# Changing a minibinder against a RelE/ParE family toxin

The target was a type II toxin-antitoxin system RelE/ParE family toxin from Collinsella.

Target sequence: MEVQYFEDDQGRQPAREFIDGLDPKMRAKVFGRLLLLEEYGERLPMPFARHLEDGIFELRTPQGSNITRLLYFFFVGNRAIVTNGFVKKTQRTPRKEIERAKKFREIWRSHNDWL

Starting binder sequence: SSIYYPLLGRILKMIGLLLLLLKKVINDEDISEEKKKREIKEILKEIKADIDEAIEVIEEIKKESQ

Co-folded model of the target and the binder:
Amino acid sequence: MEVQYFEDDQGRQPAREFIDGLDPKMRAKVFGRLLLLEEYGERLPMPFARHLEDGIFELRTPQGSNITRLLYFFFVGNRAIVTNGFVKKTQRTPRKEIERAKKFREIWRSHNDWL
Amino acid sequence: SSIYYPLLGRILKMIGLLLLLLKKVINDEDISEEKKKREIKEILKEIKADIDEAIEVIEEIKKESQ
Repeated sequence: MEVQYFEDDQGRQPAREFIDGLDPKMRAKVFGRLLLLEEYGERLPMPFARHLEDGIFELRTPQGSNITRLLYFFFVGNRAIVTNGFVKKTQRTPRKEIERAKKFREIWRSHNDWL
Repeated sequence: SSIYYPLLGRILKMIGLLLLLLKKVINDEDISEEKKKREIKEILKEIKADIDEAIEVIEEIKKESQ
């Protein structure tokens, strides 16, 4: 599985910017989870990954009493596109983060759907 | 043949590395006692989180055997 960050029309990568803002120890753990996503792809199970809805998935990395989460979706050509990240103590993924991931997916599709 | 045993092994390796880091911080004579206590607490929180995740993996293994 090839893992890519979503990039907007201004060259910004929301998920990468989120990861770059983490402390170095947490960032290394998140990179380790991205390597698991590369290795296992769609087979990566709970507690490492979870399907949320409509092809939006959540990659989970423990951080003390919280969970660092990256949202992603799969695309043709054996690719996983990582859209946004956040930290939440609750098990429930915020609606606004899911909607952000869907918005980013639609932008991605508008530039890549001819494939 | 279960996908979970290799993944459990990855978690246990990380716990082992965190325990080695914890030992190094405890024995570090070049940092303040305040910084040392803070770092020990943070490493212990990370270990606890990884143990909790390993337990979740074991619960997933139990579900497969049922």

Every structure and effect on binding below is a computational estimate, not a measurement.

## Design 1

With p.Tyr4Ile + p.Leu7Val + p.Ala49Ile, predicted binding went down. The changes removed an aromatic ring and shortened a hydrophobic side chain in the binder's first helix, and added bulk in its second. Neither this design nor the starting one could be placed reliably on the target, so contacts could not explain the result. The starting sequence remained the parent, the best design so far and the basis for further changes.

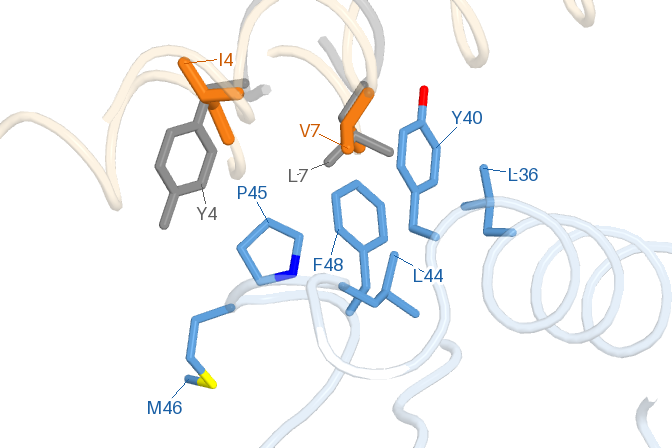
The p.Leu7Val and p.Tyr4Ile changes, with old side chains in gray, new ones in orange and target Leu36, Tyr40, Leu44, Pro45, Met46 and Phe48 in blue. Here and below, any dashes link polar atoms that lie close in one sampled model; the discussion ignores those that don't recur across predictions.

## Design 2

Once p.Leu21Glu + p.Glu60Gln was introduced, the binder was predicted to hold the target more tightly. A well-defined complex emerged, in which Glu21 on the first helix formed a salt bridge with target Lys25, and Gln60 on the second rested against target Met46. Pairing an acid with the lysine may have helped orient the binder, although neither change was tested alone. This design became the parent.

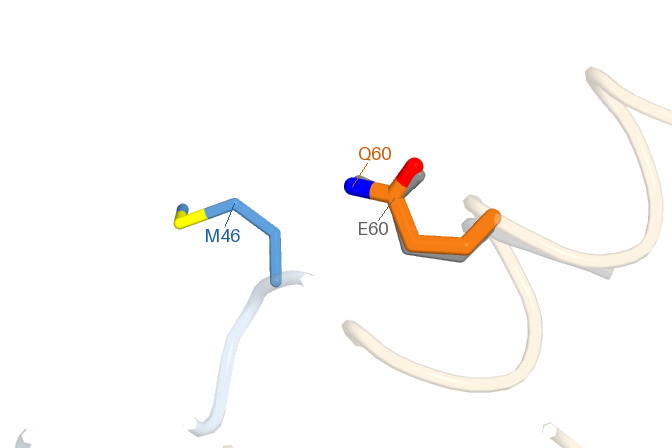
The p.Glu60Gln change beside target Met46.

## Design 3

The binder bearing p.Glu46Asp was expected to stick to the target better than the parent. Glu46, in the second helix, had simply leaned on target Gln63. Asp46 kept that contact and added a salt bridge with target Lys25 and a hydrogen bond to the backbone of target Gly64. Since the charge was unchanged, the shorter side chain probably put the carboxylate in a better place to meet these partners. The change was carried forward.

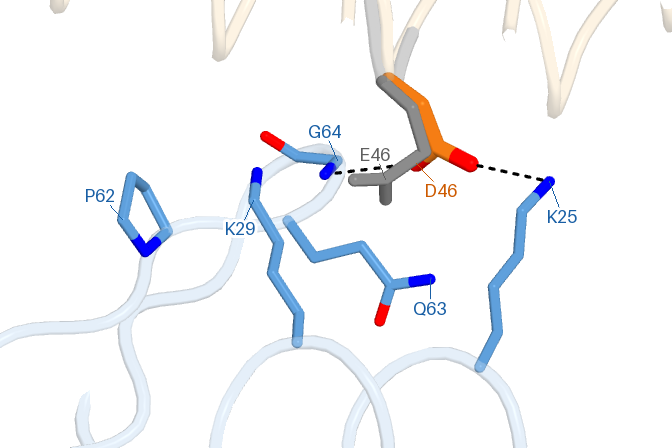
The p.Glu46Asp change with target Lys25, Lys29, Pro62, Gln63 and Gly64.

## Design 4

With p.Arg10Val in place, the modelled binder bound about as well as before. Arg10, in the first helix, had lain against target Leu36 and formed a salt bridge with target Glu39. Valine lost the bridge and only grazed Leu36, while binder Leu7 gained contact with target Leu44. Either the bridge contributed little or the new packing offset its loss. The parent kept Arg10.

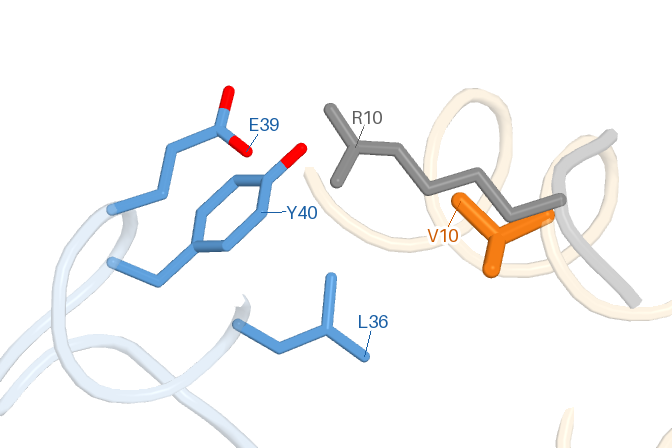
The p.Arg10Val change near target Leu36, Glu39 and Tyr40.

## Design 5

For p.Ile3Asp + p.Ile11Tyr + p.Leu18Asp, predicted binding fell sharply. In the parent's first helix, Ile3 had nestled against target Tyr40, Arg43 and Pro45, Ile11 had met target Phe48, and Leu18 had brushed target Lys25. The variant had no dependable placement. A charge at position 3 or a large ring at position 11 could have disrupted hydrophobic packing, but the effects could not be separated. The parent was retained.

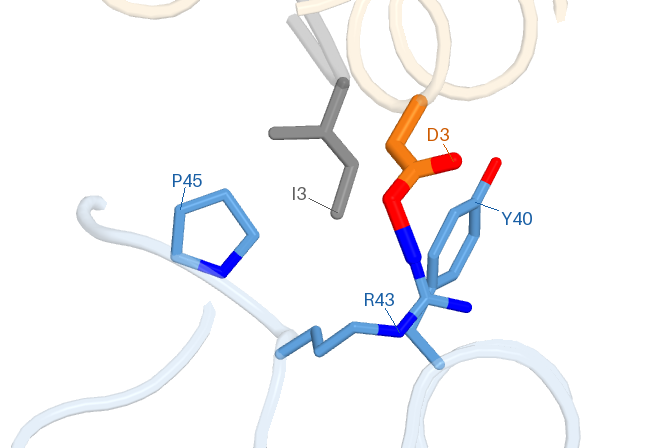
The p.Ile3Asp change with target Tyr40, Arg43 and Pro45.

## Design 6

After p.Leu7Phe + p.Ala49Met, the binder was predicted to bind far more loosely. Leu7 had sat among target Leu36, Tyr40, Pro45 and Phe48, and Ala49 had lain against target Gln63. Both replacements were hydrophobic but larger, so crowding was a possible cause, though there was no trustworthy complex in which to check. Neither change was kept.

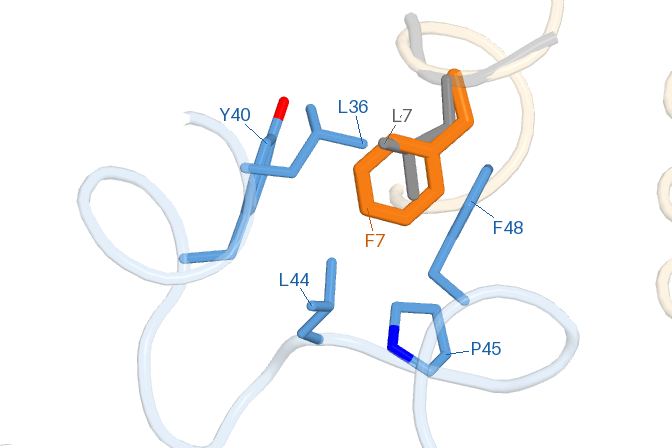
The p.Leu7Phe change among target Leu36, Tyr40, Leu44, Pro45 and Phe48.

## Design 7

The binder carrying p.Leu20Ile + p.Glu21Ala + p.Gln60Glu was expected to stick less well than the parent. Binder position 20 had no lasting contact with either side chain, and position 60 met target Met46 in both designs. The clearest difference was that Ala21 could not make the salt bridge from Glu21 to target Lys25, which made that loss the likeliest explanation. The parent stood.

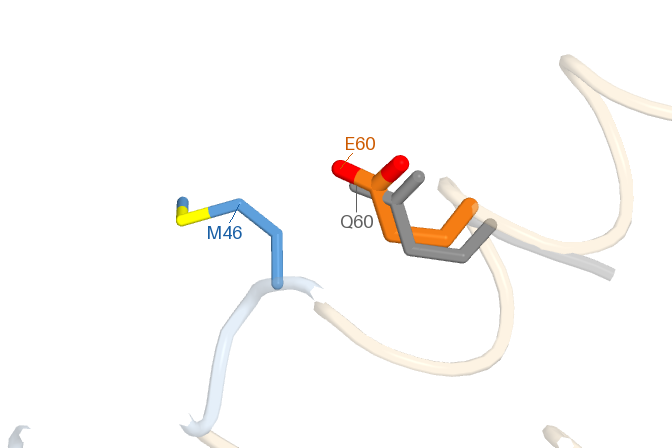
The p.Gln60Glu change beside target Met46.

## Design 8

With p.Tyr4Pro + p.Arg10Lys in place, computed binding was much worse. Binder Tyr4 had rested on target Pro45 and Arg10 had engaged target Leu36 and Glu39, but the variant's position on the target was uncertain. Proline removes both the aromatic ring and a backbone hydrogen-bond donor. Because position 10 had tolerated valine, proline was the stronger suspect, although lysine was not tested alone. Both changes were discarded.

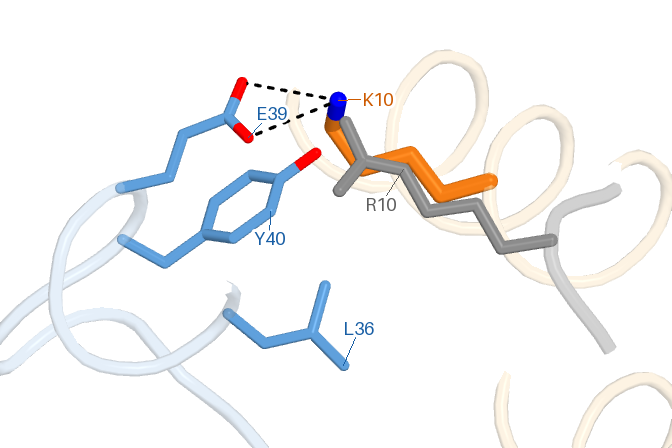
The p.Arg10Lys change near target Leu36, Glu39 and Tyr40.

## Design 9

With p.Leu18Asp + p.Glu42Ser + p.Ser65Leu, predicted binding went up. Where Leu18 had only skimmed target Lys25, Asp18 formed a salt bridge, joining binder Glu21 and Asp46 around that lysine. Asp46 also gained packing against Lys25 and a hydrogen bond to target Gln63, while binder Gln60 lost touch with target Met46.

Positions 42 and 65, in the second helix, made no persistent contact before or after, so the new bridge was the most plausible contributor, though it was not isolated. The result also suggested that Asp18 had not been the main problem in design 5. All three changes entered the parent.

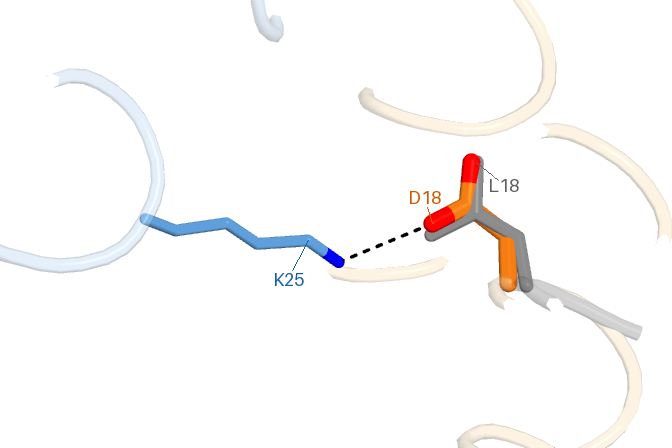
The p.Leu18Asp change beside target Lys25.

## Design 10

Once p.Leu7Arg + p.Asp18Tyr was introduced, the binder was predicted to hold the target far more weakly. No reliable arrangement remained. Arginine brought a charge to the position that had faced the target's hydrophobic patch around Leu36 and Phe48, and tyrosine removed an acid that had paired with target Lys25. Either could have been costly, and the parent was unchanged.

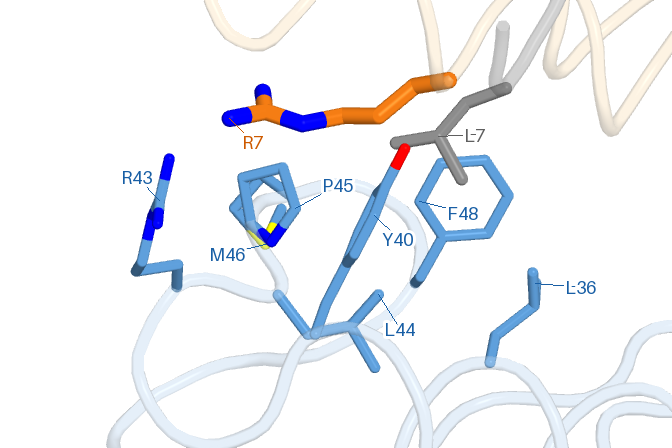
The p.Leu7Arg change with target Leu36, Tyr40, Arg43, Leu44, Pro45, Met46 and Phe48.

## Design 11

The binder bearing p.Ile3Arg was expected to stick worse than the parent. Arg3 still lay against target Arg43 and made a hydrogen bond to its backbone, but it lost isoleucine's contacts with target Tyr40 and Pro45. This single change suggested that compact hydrophobic packing was worth more here than the added hydrogen bond. Ile3 stayed.

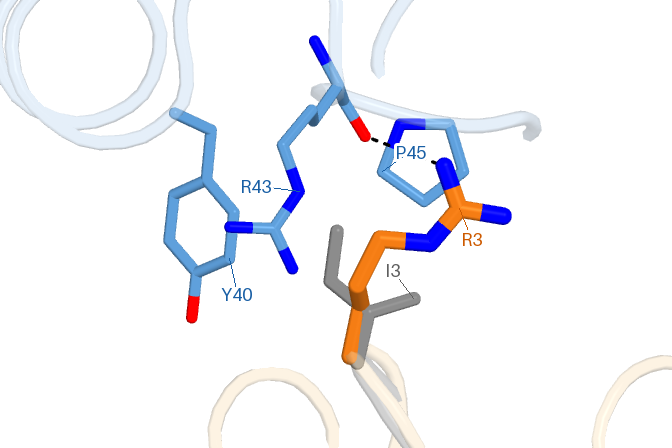
The p.Ile3Arg change with target Tyr40, Arg43 and Pro45.

## Design 12

With p.Met14Glu in place, modelled binding was about the same. Neither side chain at this first-helix position touched the target consistently, which may explain why the new charge mattered little. Elsewhere, binder Leu7 picked up target Leu44, and binder Asp46 lost its packing against target Lys25. The parent kept Met14.

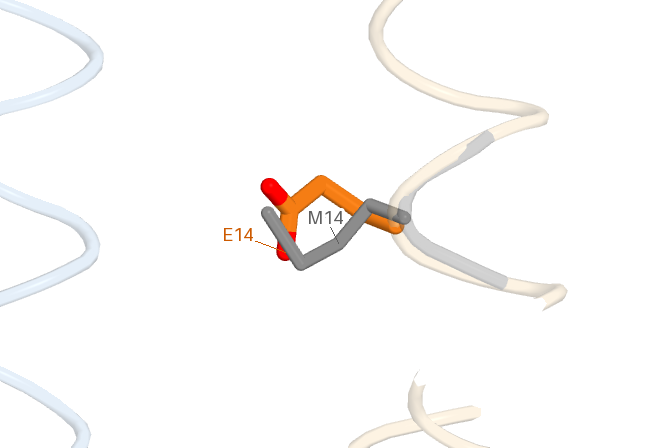
The p.Met14Glu change, with no target residue near enough to be drawn.

## Design 13

For p.Leu7Met + p.Asp46Lys, predicted binding dropped steeply. The binder could no longer be positioned with confidence. Asp46 had bonded with target Lys25, Gln63 and the Gly64 backbone, and a lysine there would be expected to repel Lys25. Methionine may also have fitted the hydrophobic patch less well than branched leucine, but its share was unknown. Neither change was carried forward.

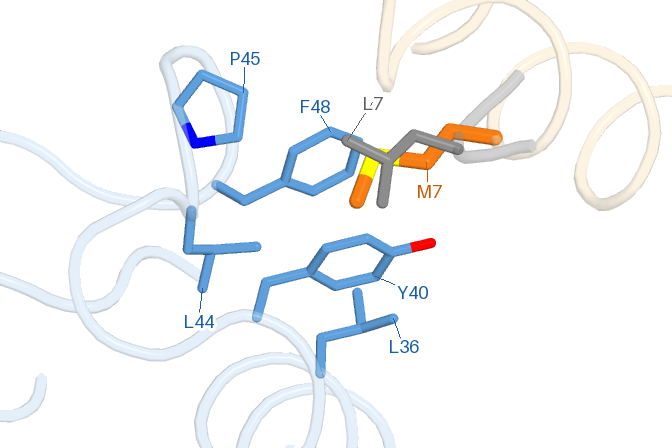
The p.Leu7Met change among target Leu36, Tyr40, Leu44, Pro45 and Phe48.

## Design 14

After p.Glu21Trp + p.Lys45His, the binder was predicted to bind much more loosely. Trp21 found no stable contact to replace the salt bridge with target Lys25. In the second helix, His45 only brushed target Gly64, against which Lys45 had rested. Binder Asp46 also lost its packing with Lys25 and its hydrogen bond to target Gln63. As in design 7, the decline accompanied the removal of Glu21, supporting its importance without proving it. The parent was retained.

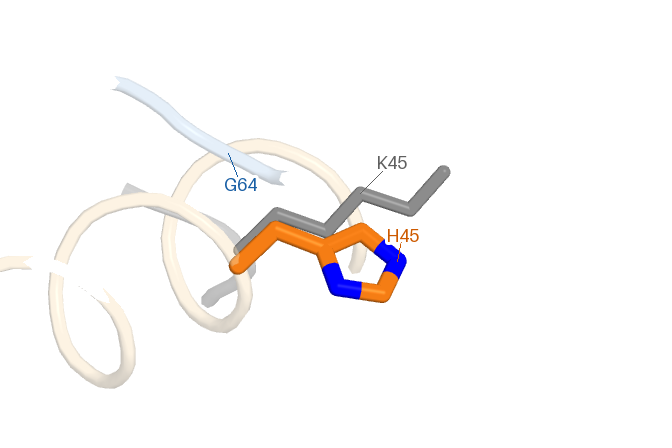
The p.Lys45His change beside target Gly64.

## Design 15

The binder carrying p.Arg10Val + p.Ile11Val was expected to stick better than the parent. Val10 kept contact with target Leu36 while giving up the bridge to target Glu39, and Val11 met target Phe48 as isoleucine had. Binder Leu7 gained target Leu44, although Asp46 lost its packing with target Lys25 and its hydrogen bond to target Gln63.

On an earlier parent, p.Arg10Val alone had produced the same Leu44 contact without a predicted gain. The smaller residue at position 11, alone or together with Val10, may therefore have let the helix settle more comfortably. This design became the parent.

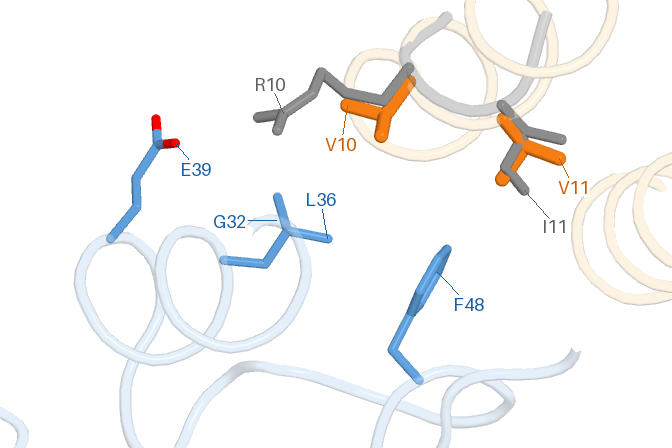
The p.Arg10Val and p.Ile11Val changes with target Gly32, Leu36, Glu39 and Phe48.

## Design 16

With p.Asp46Glu + p.Asp50Tyr in place, computed binding was far worse. The longer Glu46 left target Lys25, Gln63 and Gly64 to pair with target Lys29, previously the salt-bridge partner of binder Asp50. Tyr50 made only glancing contact with target Lys29, Arg33 and Pro62.

Binder Ala49 gained contact with Pro62, but Asp18 lost its bridge to Lys25 and Tyr4 its hydrogen bond to the target Met46 backbone. The disturbance thus seemed to reach both helices, and the result agreed with the preference for Asp46 in design 3. Both aspartates stayed.

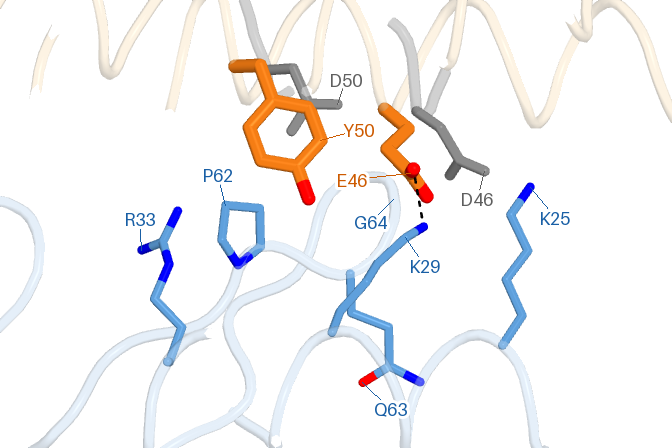
The p.Asp46Glu and p.Asp50Tyr changes with target Lys25, Lys29, Arg33, Pro62, Gln63 and Gly64.

## Design 17

With p.Ile3Phe, predicted binding went down. Phe3 preserved contact with target Tyr40 and Arg43 but lost target Pro45, as arginine had. Hydrophobicity alone was apparently not enough, and isoleucine's branched shape seemed to suit this surface better. The change was dropped.

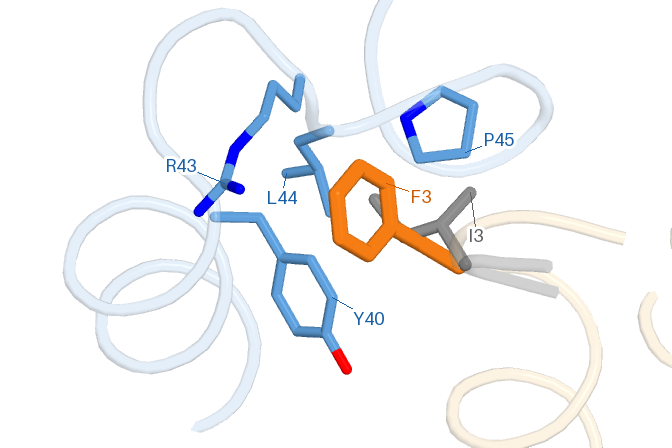
The p.Ile3Phe change with target Tyr40, Arg43, Leu44 and Pro45.

## Design 18

Once p.Asp18Leu + p.Asp46Gln + p.Ile55Val was introduced, the binder was predicted to hold the target less tightly. Both aspartates had formed salt bridges with target Lys25. Leu18 scarcely reached it, while Gln46 lay against it and made a hydrogen bond but let go of target Gln63 and Gly64. Binder Ala49 gained contact with Gly64, and position 55 had no regular contact in either design. Neutral side chains were probably poor substitutes for the charge pairs. The parent stood.

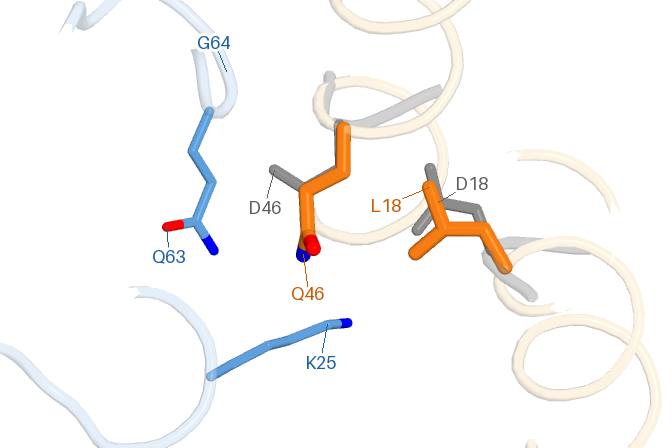
The p.Asp46Gln and p.Asp18Leu changes with target Lys25, Gln63 and Gly64.

## Design 19

The binder bearing p.Met14Gly + p.Lys45Arg was expected to stick less well than the parent. In this parent, Met14 rested against target Lys29, which glycine hardly reached. Binder position 45 only grazed target Gly64 with either side chain. Since Glu14 had been tolerated earlier without a lasting contact, glycine's tendency to destabilize helices may have mattered as well as the lost packing, and an effect of Arg45 could not be excluded. Neither change was kept.

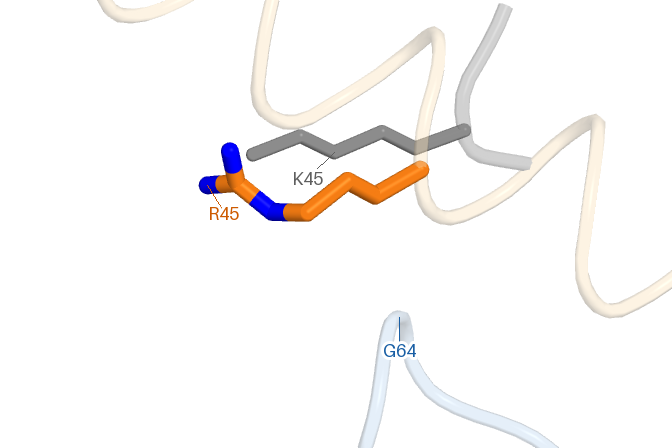
The p.Lys45Arg change beside target Gly64.

## What the predictions favored

Design 15 was the best overall, with a confidently modelled interface and far better predicted binding than the start. It carried p.Arg10Val + p.Ile11Val + p.Leu18Asp + p.Leu21Glu + p.Glu42Ser + p.Glu46Asp + p.Glu60Gln + p.Ser65Leu.

Final binder sequence: SSIYYPLLGVVLKMIGLDLLELKKVINDEDISEEKKKREIKSILKDIKADIDEAIEVIEQIKKELQ

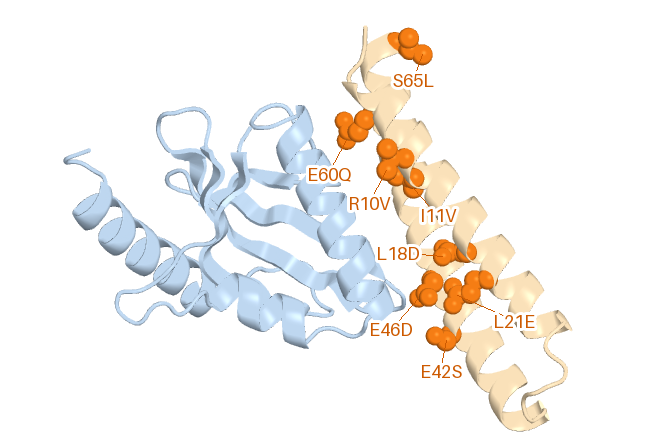
The whole final complex, with the target in pale blue, the binder in pale orange and side chains that differ from the start as orange spheres.

Against the target patch formed by Leu36, Tyr40, Leu44, Pro45 and Phe48, the predictions favored branched hydrophobic side chains on the binder's first helix: Ile3, Leu7 at the center, and valines at positions 10 and 11. Binder Tyr4 added contact with target Pro45 and a hydrogen bond to the Met46 backbone.

Against the target's basic residues, they favored acids. Binder Asp18, Glu21 and Asp46 surrounded target Lys25, with the short Asp46 also reaching the Gly64 backbone. Binder Asp50 paired with target Lys29, and Glu53 with target Arg33. The second helix also set a small Ala49 against target Gln63, and Glu53, Glu56 and Val57 against target Pro47, although those last three positions were never varied.

The predictions argued directly against arginine or phenylalanine at binder position 3 and the longer glutamate at 46. With less certainty, because the changes came in groups, they also discouraged replacing Leu7, adding bulk at 11 or 49, placing proline at 4 or glycine at 14, and removing the acids that faced target Lys25 and Lys29.